Single and combined swaps in a helical minibinder against phosphoribosyl-ATP pyrophosphatase

The target is phosphoribosyl-ATP pyrophosphatase from Haloarcula marismortui, an enzyme of histidine biosynthesis; the chain shown may be one domain of it. The structures and binding effects described here are all computed, and none is measured.

Target sequence: MSDDTGDVIDELFAVIEDRKANLPEDSYTASLFTHEKGENAVLEKLGEETTELILAAKDDDTEELAHESADIVYHLLVLLSMKEMDIDDLRAELAKRR
Starting binder sequence: SAKENEARARRLVRILARILRYLEKGPDSEGEREFLKSLFRYHKASLKQLLKEKGEDVSDEAKKRFKKVLKKEKKVMPQ

This is the structural model for those sequences.
């Protein structure tokens, strides 16, 4: 029995927090936290990736759809980290939708 | 950086061109048409802002492609 993929989100958020704290060179994630535009760099990415997701869905391109979905989730988590939010705040909101 | 600004400009031009292709083919509903138009306007404004602030970082090729998109916009979205 493999581990639940639910842990991937927590692991990704932990990696994002580590990059925020350590700012290693050659890290795309770290570059977002030091970007001259501040959080606007991430907001711009979200808008662009959401548009590409919509277009991928209209094309029935499931490979592109999965790729853009992952990019959106990743940048959402970066934004939460930038806002000093706890990932549990997101979980609480998602739980309300059940 | 100059590389980031060029890459973003090229991405924005591609997004704008893709939206125009869908508007040209005819969206499934008027609501979808208006939504695609709003996405186009949003990203057009983003690209114009990028060119205003960092235009020296953006290649003549990307700027030429943007001008082609604007010409097609007039045909596809006459308003």
């Amino acid at each position: 029995m493999s581990d639940d993929t639910g842990d991937v989100i927590d692991e990704l958020f932990a990696v994002i927090e580590d990059r925020k704290a350590n700012l290693p060179e050659d890290s795309y994630t770290a570059s977002l936290f030091t970007h001259e535009k501040g959080e606007n760099a991430v907001l711009e990415k979200l808008g662009e990736e959401t548009t590409e997701l919509i277009l991928a869905a209209k094309d029935d391109d499931t490979e592109e759809l999965a790729h853009e979905s992952a990019d959106i989730v990743y940048h959402l988590l970066v934004l939460l980290s930038m806002k000093e939010m706890d990932i549990d705040d997101l979980r609480a909101e998602l739980a309300k939708r059940r | 950086s100059a590389k980031e600004n060029e890459a973003r400009a090229r991405r924005l031009v591609r997004i704008l061109a893709r939206i125009l292709r869908y508007l040209e083919k005819g969206p499934d509903s008027e609501g979808e048409r208006e939504f695609l138009k709003s996405l186009f306007r949003y990203h057009k404004a983003s690209l114009k802002q990028l060119l205003k602030e960092k235009g020296e970082d953006v290649s003549d090729e990307a700027k030429k492609r943007f001008k082609k998109v604007l010409k097609k916009e007039k045909k596809v979205m006459p308003q």

The site on the target is mostly helical and strongly acidic. Glu44, Glu48, Glu49, Glu52, Asp59, Glu64, Glu68 and Asp71 supply negative charge, Lys45 and Lys58 interrupt it, and Thr51, Ile54, Leu55 and Ala56 form a less polar strip. A loop with His35, Glu36 and Lys37 borders the site. The 79-residue binder meets this surface mainly with its first helix, where Arg8, Arg11, Arg14 and Arg18 face target acids. Its second helix adds Glu32, Phe35, His43 and Lys54. This design is the first template, and each variant is compared with the template current at that point.

The first variant carries Y22H. Tyr22, on helix 1, packs against target Leu55 and Lys58 and hydrogen-bonds to Asp59. The swap is predicted to be stabilizing for binding, and His22 enters the template. Histidine keeps all of these contacts, while the neighboring binder residue Ile19 now packs on Leu55. The smaller ring may make room for that, though the contacts explain the gain only in part.

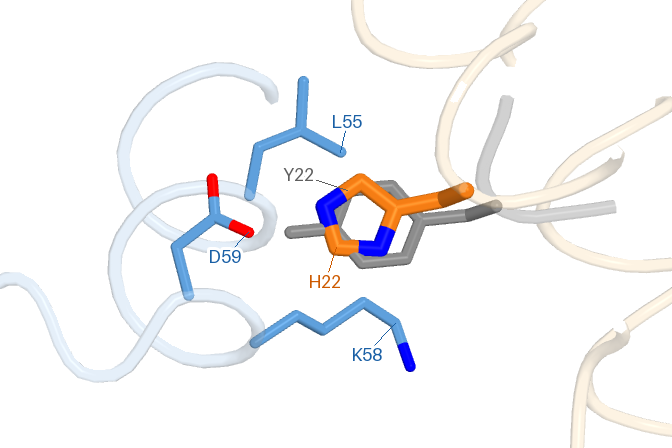
Close-up of Y22H with target residues Leu55, Lys58 and Asp59 (old side chain gray, new one orange, target blue). The close-ups each come from a single predicted structure, whose polar contacts are dashed; the text follows the consensus of the predictions, so the two can differ.

The next variant combines R8K and I19L on helix 1. Arg8 forms salt bridges with target Glu44 and Glu48 and packs on Glu44, close to the like charge of Lys37; Ile19 packs on Leu55. In short, the pair is predicted to bind the target better, and both swaps are carried forward. Lys8 keeps the salt bridges without the packing, and Leu19 reaches Thr51 as well as Leu55. The added leucine contact may help, but the two effects are not separated.

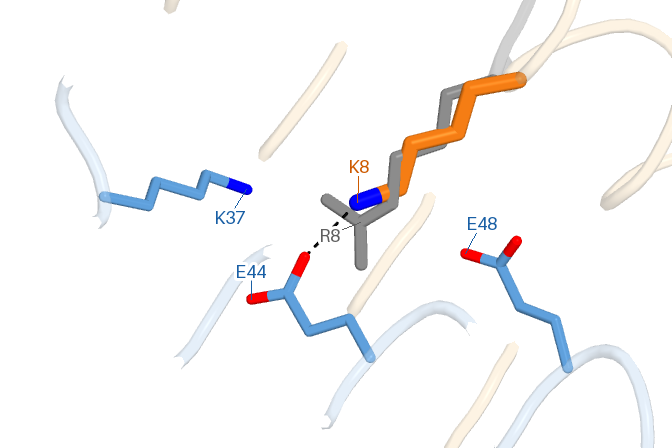
Close-up of R8K with target residues Lys37, Glu44 and Glu48.

R11L and R18F come together in the next variant. Arg11 bridges target Glu48 and Glu52, and Arg18 packs on Leu55 while bridging Asp59 and Glu64. The variant's predicted binding falls far below the template's, which stays unchanged. The model finds no settled placement for it, so there are no new contacts to read. A likely reason is the loss of two positive charges facing an acidic surface.

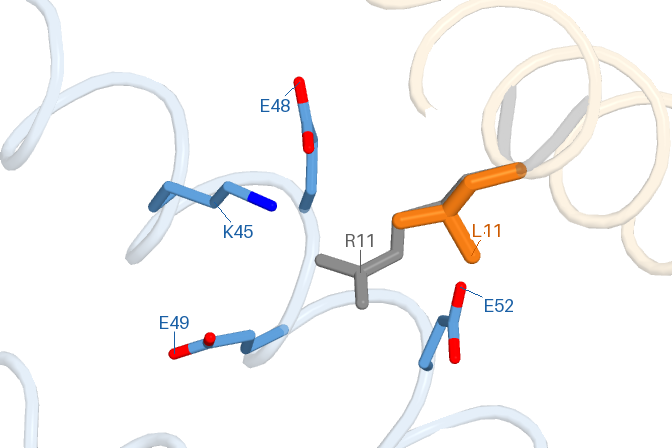
R11L, laid onto the earlier design's pose, with target residues Lys45, Glu48, Glu49 and Glu52.

Another variant pairs R14Y with R18K. Arg14 forms a salt bridge with target Glu52; Arg18 has the Leu55, Asp59 and Glu64 contacts already described. Modelled binding was evaluated for the pair, which hurts it, and the template stands. Tyr14 only packs on Glu52, and Lys18 holds Leu55 and Asp59 but not Glu64. Weaker charge pairing probably contributes, with the share of each swap unknown.

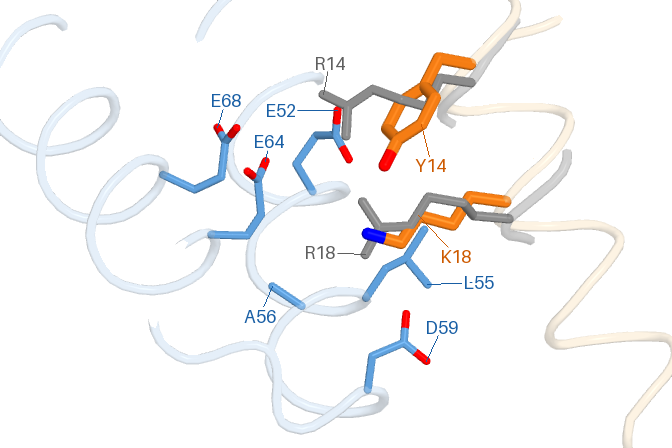
Close-up of R14Y and R18K with target residues Glu52, Leu55, Ala56, Asp59, Glu64 and Glu68.

R18H and L19I are tested together next, changing the same Arg18 and the Leu19 that packs on target Thr51 and Leu55. When they are introduced into the template, predicted binding declines, and neither is kept. His18 still packs on Leu55 but has only a hydrogen bond to Asp59, while Ile19 retains both of its contacts. The likelier cost is the lost salt bridging at position 18, since histidine is a weaker positive partner than arginine.

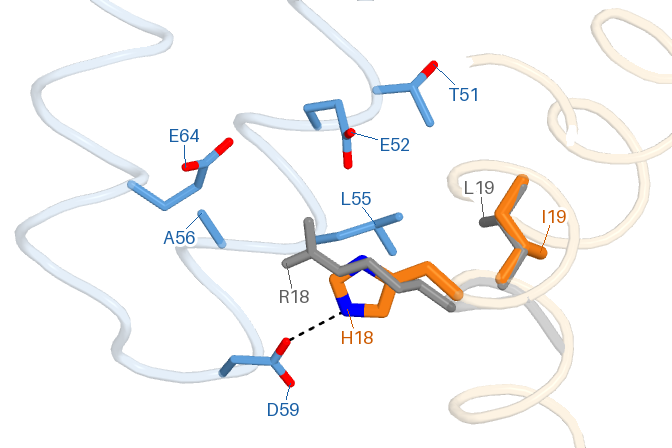
Close-up of R18H and L19I with target residues Thr51, Glu52, Leu55, Ala56, Asp59 and Glu64.

A fourfold variant joins I15V, L19I, Y42S and K54N. Ile15 packs on target Glu48, Thr51 and Glu52, and Leu19 on Thr51 and Leu55; on helix 2, Tyr42 lies only at the edge of Glu44, and Lys54 bridges Glu36. The combination is predicted to be strongly destabilizing for binding, and the template is unchanged. No reliable pose emerges, so the contacts cannot assign blame. Less hydrophobic bulk and a lost positive charge are plausible contributors.

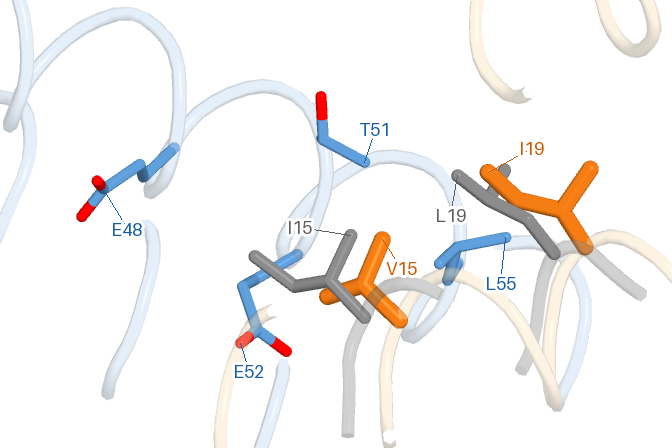
Close-up of I15V and L19I with target residues Glu48, Thr51, Glu52 and Leu55.

The following variant contains R21E, D28E, F35L and L36F. Arg21 and Asp28 make no steady contact with the target, Phe35 packs on Ile54, and Leu36 lies just within reach of Lys58. In short, this set is expected to bind better, and all four swaps join the template. Glu28, in the loop between the helices, gains a salt bridge with Lys58. Phe36 takes over the packing on Ile54 as Leu35 loses it, and Glu21 still touches nothing. The new charge pair is a reasonable explanation, but no single swap can be credited.

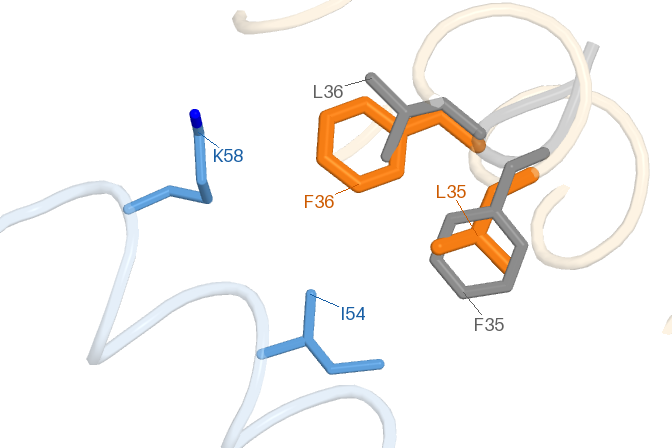
Close-up of F35L and L36F with target residues Ile54 and Lys58.

E4D is tried alone. Glu4, near the start of helix 1, hydrogen-bonds to target His35. The variant's predicted binding is level with the template's, and Glu4 is retained. Asp4 makes no steady contact, probably because its side chain is shorter. The hydrogen bond to His35 therefore appears to matter little by itself.

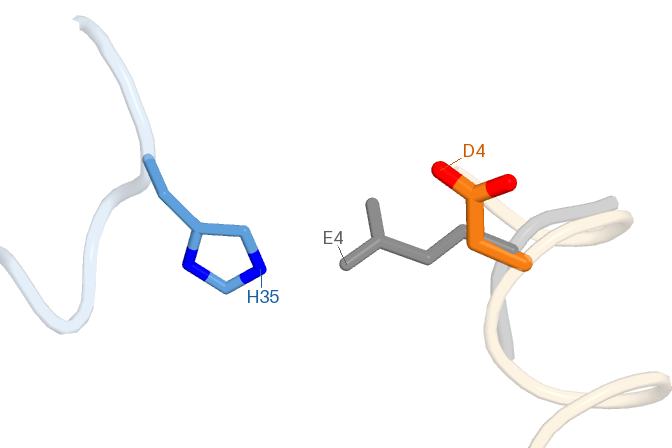
Close-up of E4D with target residue His35.

L39F is also a single swap. Leu39, on helix 2, sits at the margin of target Thr51 and Ile54 without firm packing. Computed binding was evaluated for it, and the swap hurts; Leu39 stays. Phe39 packs on both residues, so the contacts alone do not explain the loss. The larger ring may cost more in fit than it returns.

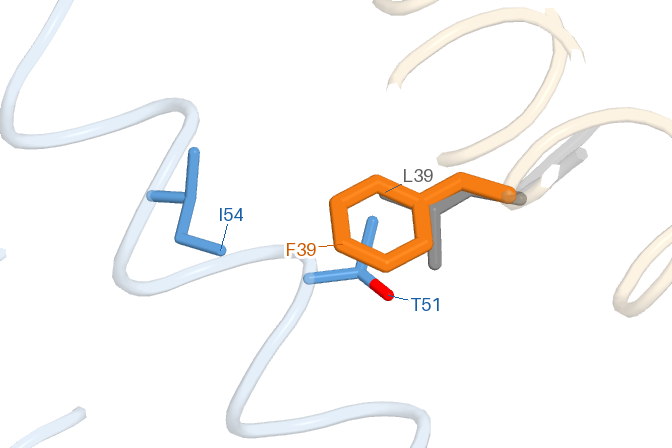
Close-up of L39F with target residues Thr51 and Ile54.

E4P, R11F, E28D and H43M are combined next. Glu4 hydrogen-bonds to target His35, Arg11 bridges Glu48, Glu52 and Glu68, Glu28 bridges Lys58, and His43 packs on Glu48 and Thr51 with a hydrogen bond to Thr51. When all four are introduced into the template, predicted binding declines sharply, and none is kept. Pro4 touches nothing, Phe11 packs on Glu48 and Glu52 without salt bridges, Asp28 keeps its bridge, and Met43 reaches only Glu48. Lost polar and charged pairing is the probable theme, though its parts cannot be separated.

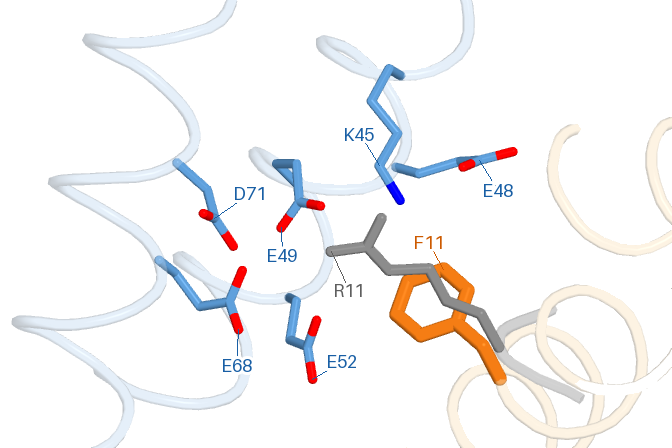
Close-up of R11F with target residues Lys45, Glu48, Glu49, Glu52, Glu68 and Asp71.

I15Q tests one position in the middle of helix 1, where Ile15 packs on target Glu48, Thr51 and Glu52. The swap is predicted to be strongly destabilizing for binding, and Ile15 remains. Gln15 hydrogen-bonds to the backbone of Glu48 and to Glu52, and still packs on Thr51 and Glu52. Those hydrogen bonds seem not to repay the burial of a polar side chain where a hydrophobic one had been.

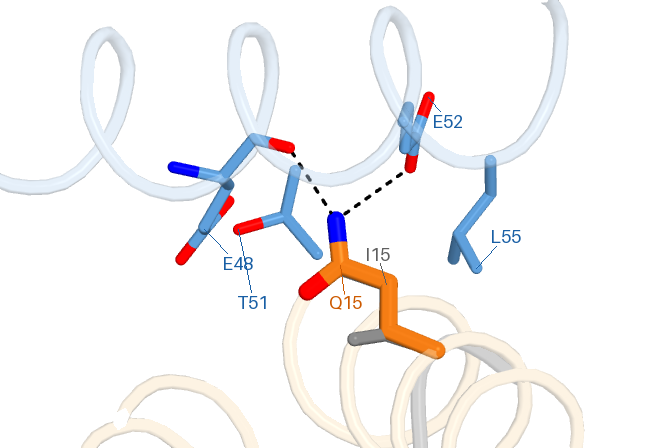
Close-up of I15Q with target residues Glu48, Thr51, Glu52 and Leu55.

K8R, L19I, H43N and P78S form the next variant. Lys8 bridges target Glu44 and Glu48, Leu19 packs on Thr51 and Leu55, His43 contacts Glu48 and Thr51, and Pro78, near the chain end, touches nothing. In short, the set is predicted to bind far worse, and the template holds. Arg8 keeps both bridges and adds packing on Glu44, but Ile19 loses Thr51 and Asn43 loses Glu48. Phe36 also comes away from Ile54. Reduced packing may explain part of the drop; the contacts do not single out a swap.

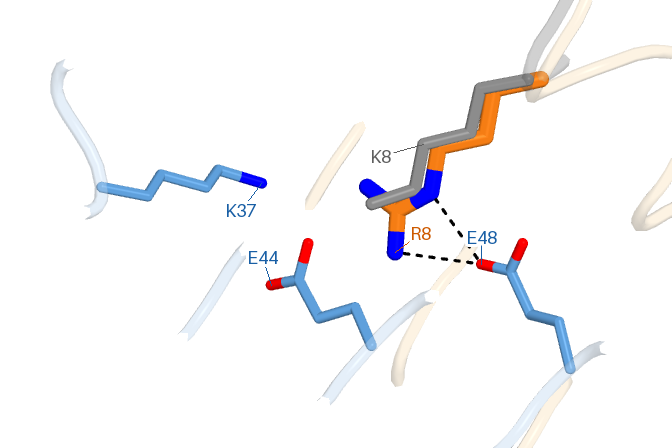
Close-up of K8R with target residues Lys37, Glu44 and Glu48.

E4Q, R11H, L12F and H22Q are then made together. Glu4 and Arg11 have the contacts given above, Leu12 packs on target Glu48, and His22 touches Leu55, Lys58 and Asp59. The variant's predicted binding falls far short of the template's, and nothing is carried forward. Gln4 makes no steady contact, His11 only packs on Glu52, Phe12 still packs on Glu48, and Gln22 loses Leu55. Lys8 also loses its salt bridges. Weakened charge pairing with the acidic helix is the likeliest common factor.

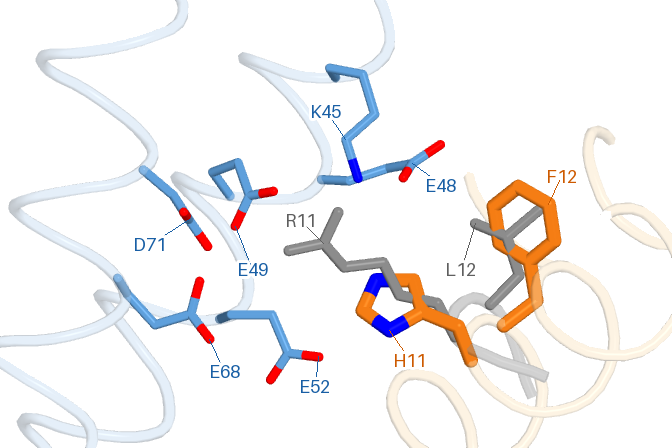
Close-up of R11H and L12F with target residues Lys45, Glu48, Glu49, Glu52, Glu68 and Asp71.

E4I is paired with H22G. Glu4 hydrogen-bonds to target His35, and His22 spans Leu55, Lys58 and Asp59. Modelled binding was evaluated for the pair, which hurts it badly; both original residues stay. Neither new residue makes a steady contact. Glycine has no side chain to replace the histidine's, which probably matters, although E4I is not isolated here.

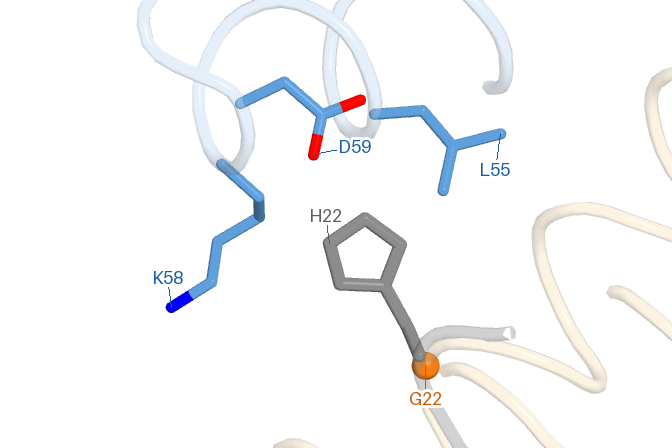
Close-up of H22G with target residues Leu55, Lys58 and Asp59.

E4L and E32Q come next. Glu4 again faces target His35, while Glu32, on helix 2, packs on Lys58 and forms a salt bridge with it. When both are introduced into the template, predicted binding declines, and neither is adopted. Leu4 packs on the target's Tyr28, but Gln32 only grazes Lys58. Losing the negative charge opposite a lysine is a plausible cause, with the part played by E4L unresolved.

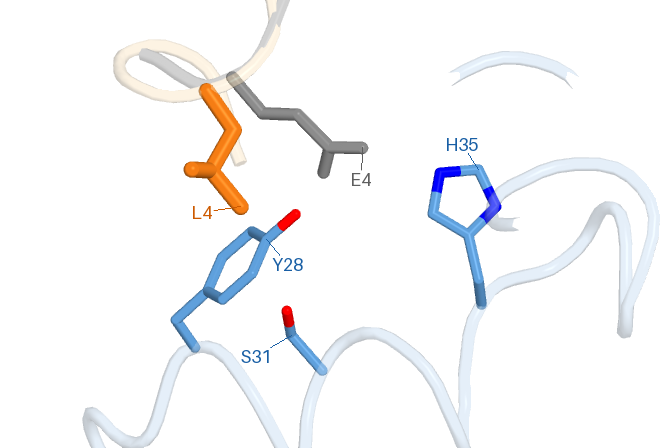
Close-up of E4L with target residues Tyr28, Ser31 and His35.

One further variant joins E4L, L12Q, I15G and L19A, all on helix 1. Glu4 contacts target His35, Leu12 packs on Glu48, Ile15 on Glu48, Thr51 and Glu52, and Leu19 on Thr51 and Leu55. The combination is predicted to be severely destabilizing for binding, and the template is kept. The model settles on no pose, so individual effects stay hidden. The loss of hydrophobic bulk along the helix is the likely cause.

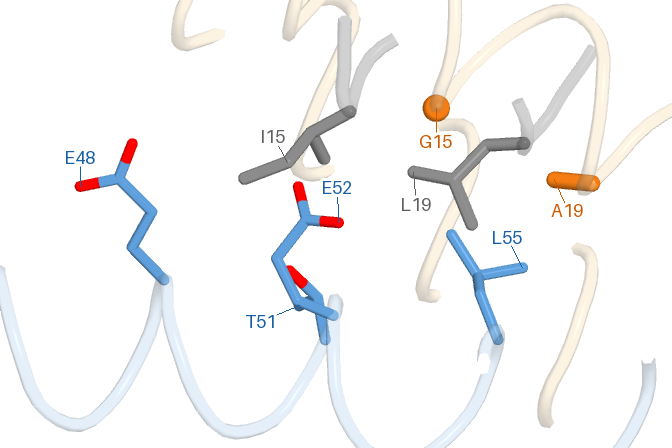
Close-up of I15G and L19A with target residues Glu48, Thr51, Glu52 and Leu55.

The best design is therefore the template carrying Y22H, R8K, I19L, R21E, D28E, F35L and L36F. It is predicted to bind far better than the starting design, with a confident modelled interface.

Final binder sequence: SAKENEAKARRLVRILARLLEHLEKGPESEGERELFKSLFRYHKASLKQLLKEKGEDVSDEAKKRFKKVLKKEKKVMPQ

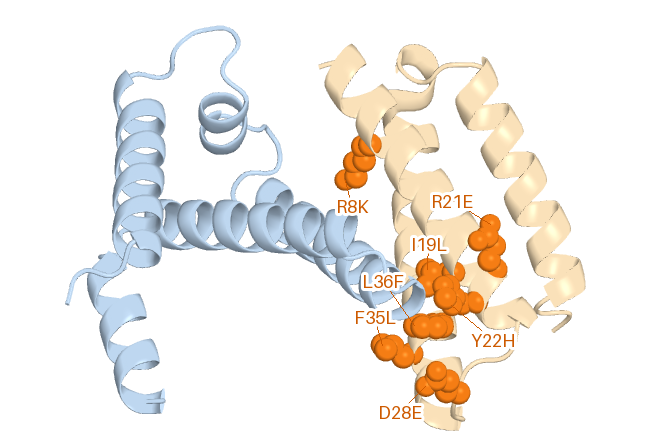
The whole final complex, with the target pale blue, the binder pale orange and the side chains that differ from the start as orange spheres.

For this target, the predictions favor a first helix that sets positive charge against the acidic surface and hydrophobic side chains against the strip between. Position 8 suits lysine or arginine, since both bridge Glu44 and Glu48. Arginine is favored at 11, 14 and 18, where every replacement tried accompanies a loss, though always alongside other swaps. Position 15 wants a hydrophobic side chain: glutamine alone is enough for a large predicted drop. Leucine is the best choice seen at 19, but its advantage over isoleucine is never isolated. At 22, histidine is predicted to improve on tyrosine, and glutamine and glycine appear only in losing combinations.

Around Lys58, the predictions favor acidic side chains at 28 and 32. On helix 2, phenylalanine at 36 packs on Ile54, histidine at 43 meets Glu48 and Thr51, and lysine at 54 pairs with Glu36; support for each comes only from combined swaps. Position 39 is better left as leucine than enlarged to phenylalanine. Position 4 tolerates aspartate, so its hydrogen bond to His35 looks dispensable. The main things to avoid are removing positive charge opposite the glutamates, placing a polar side chain at 15, and assuming that added contacts, as with L39F, mean stronger predicted binding.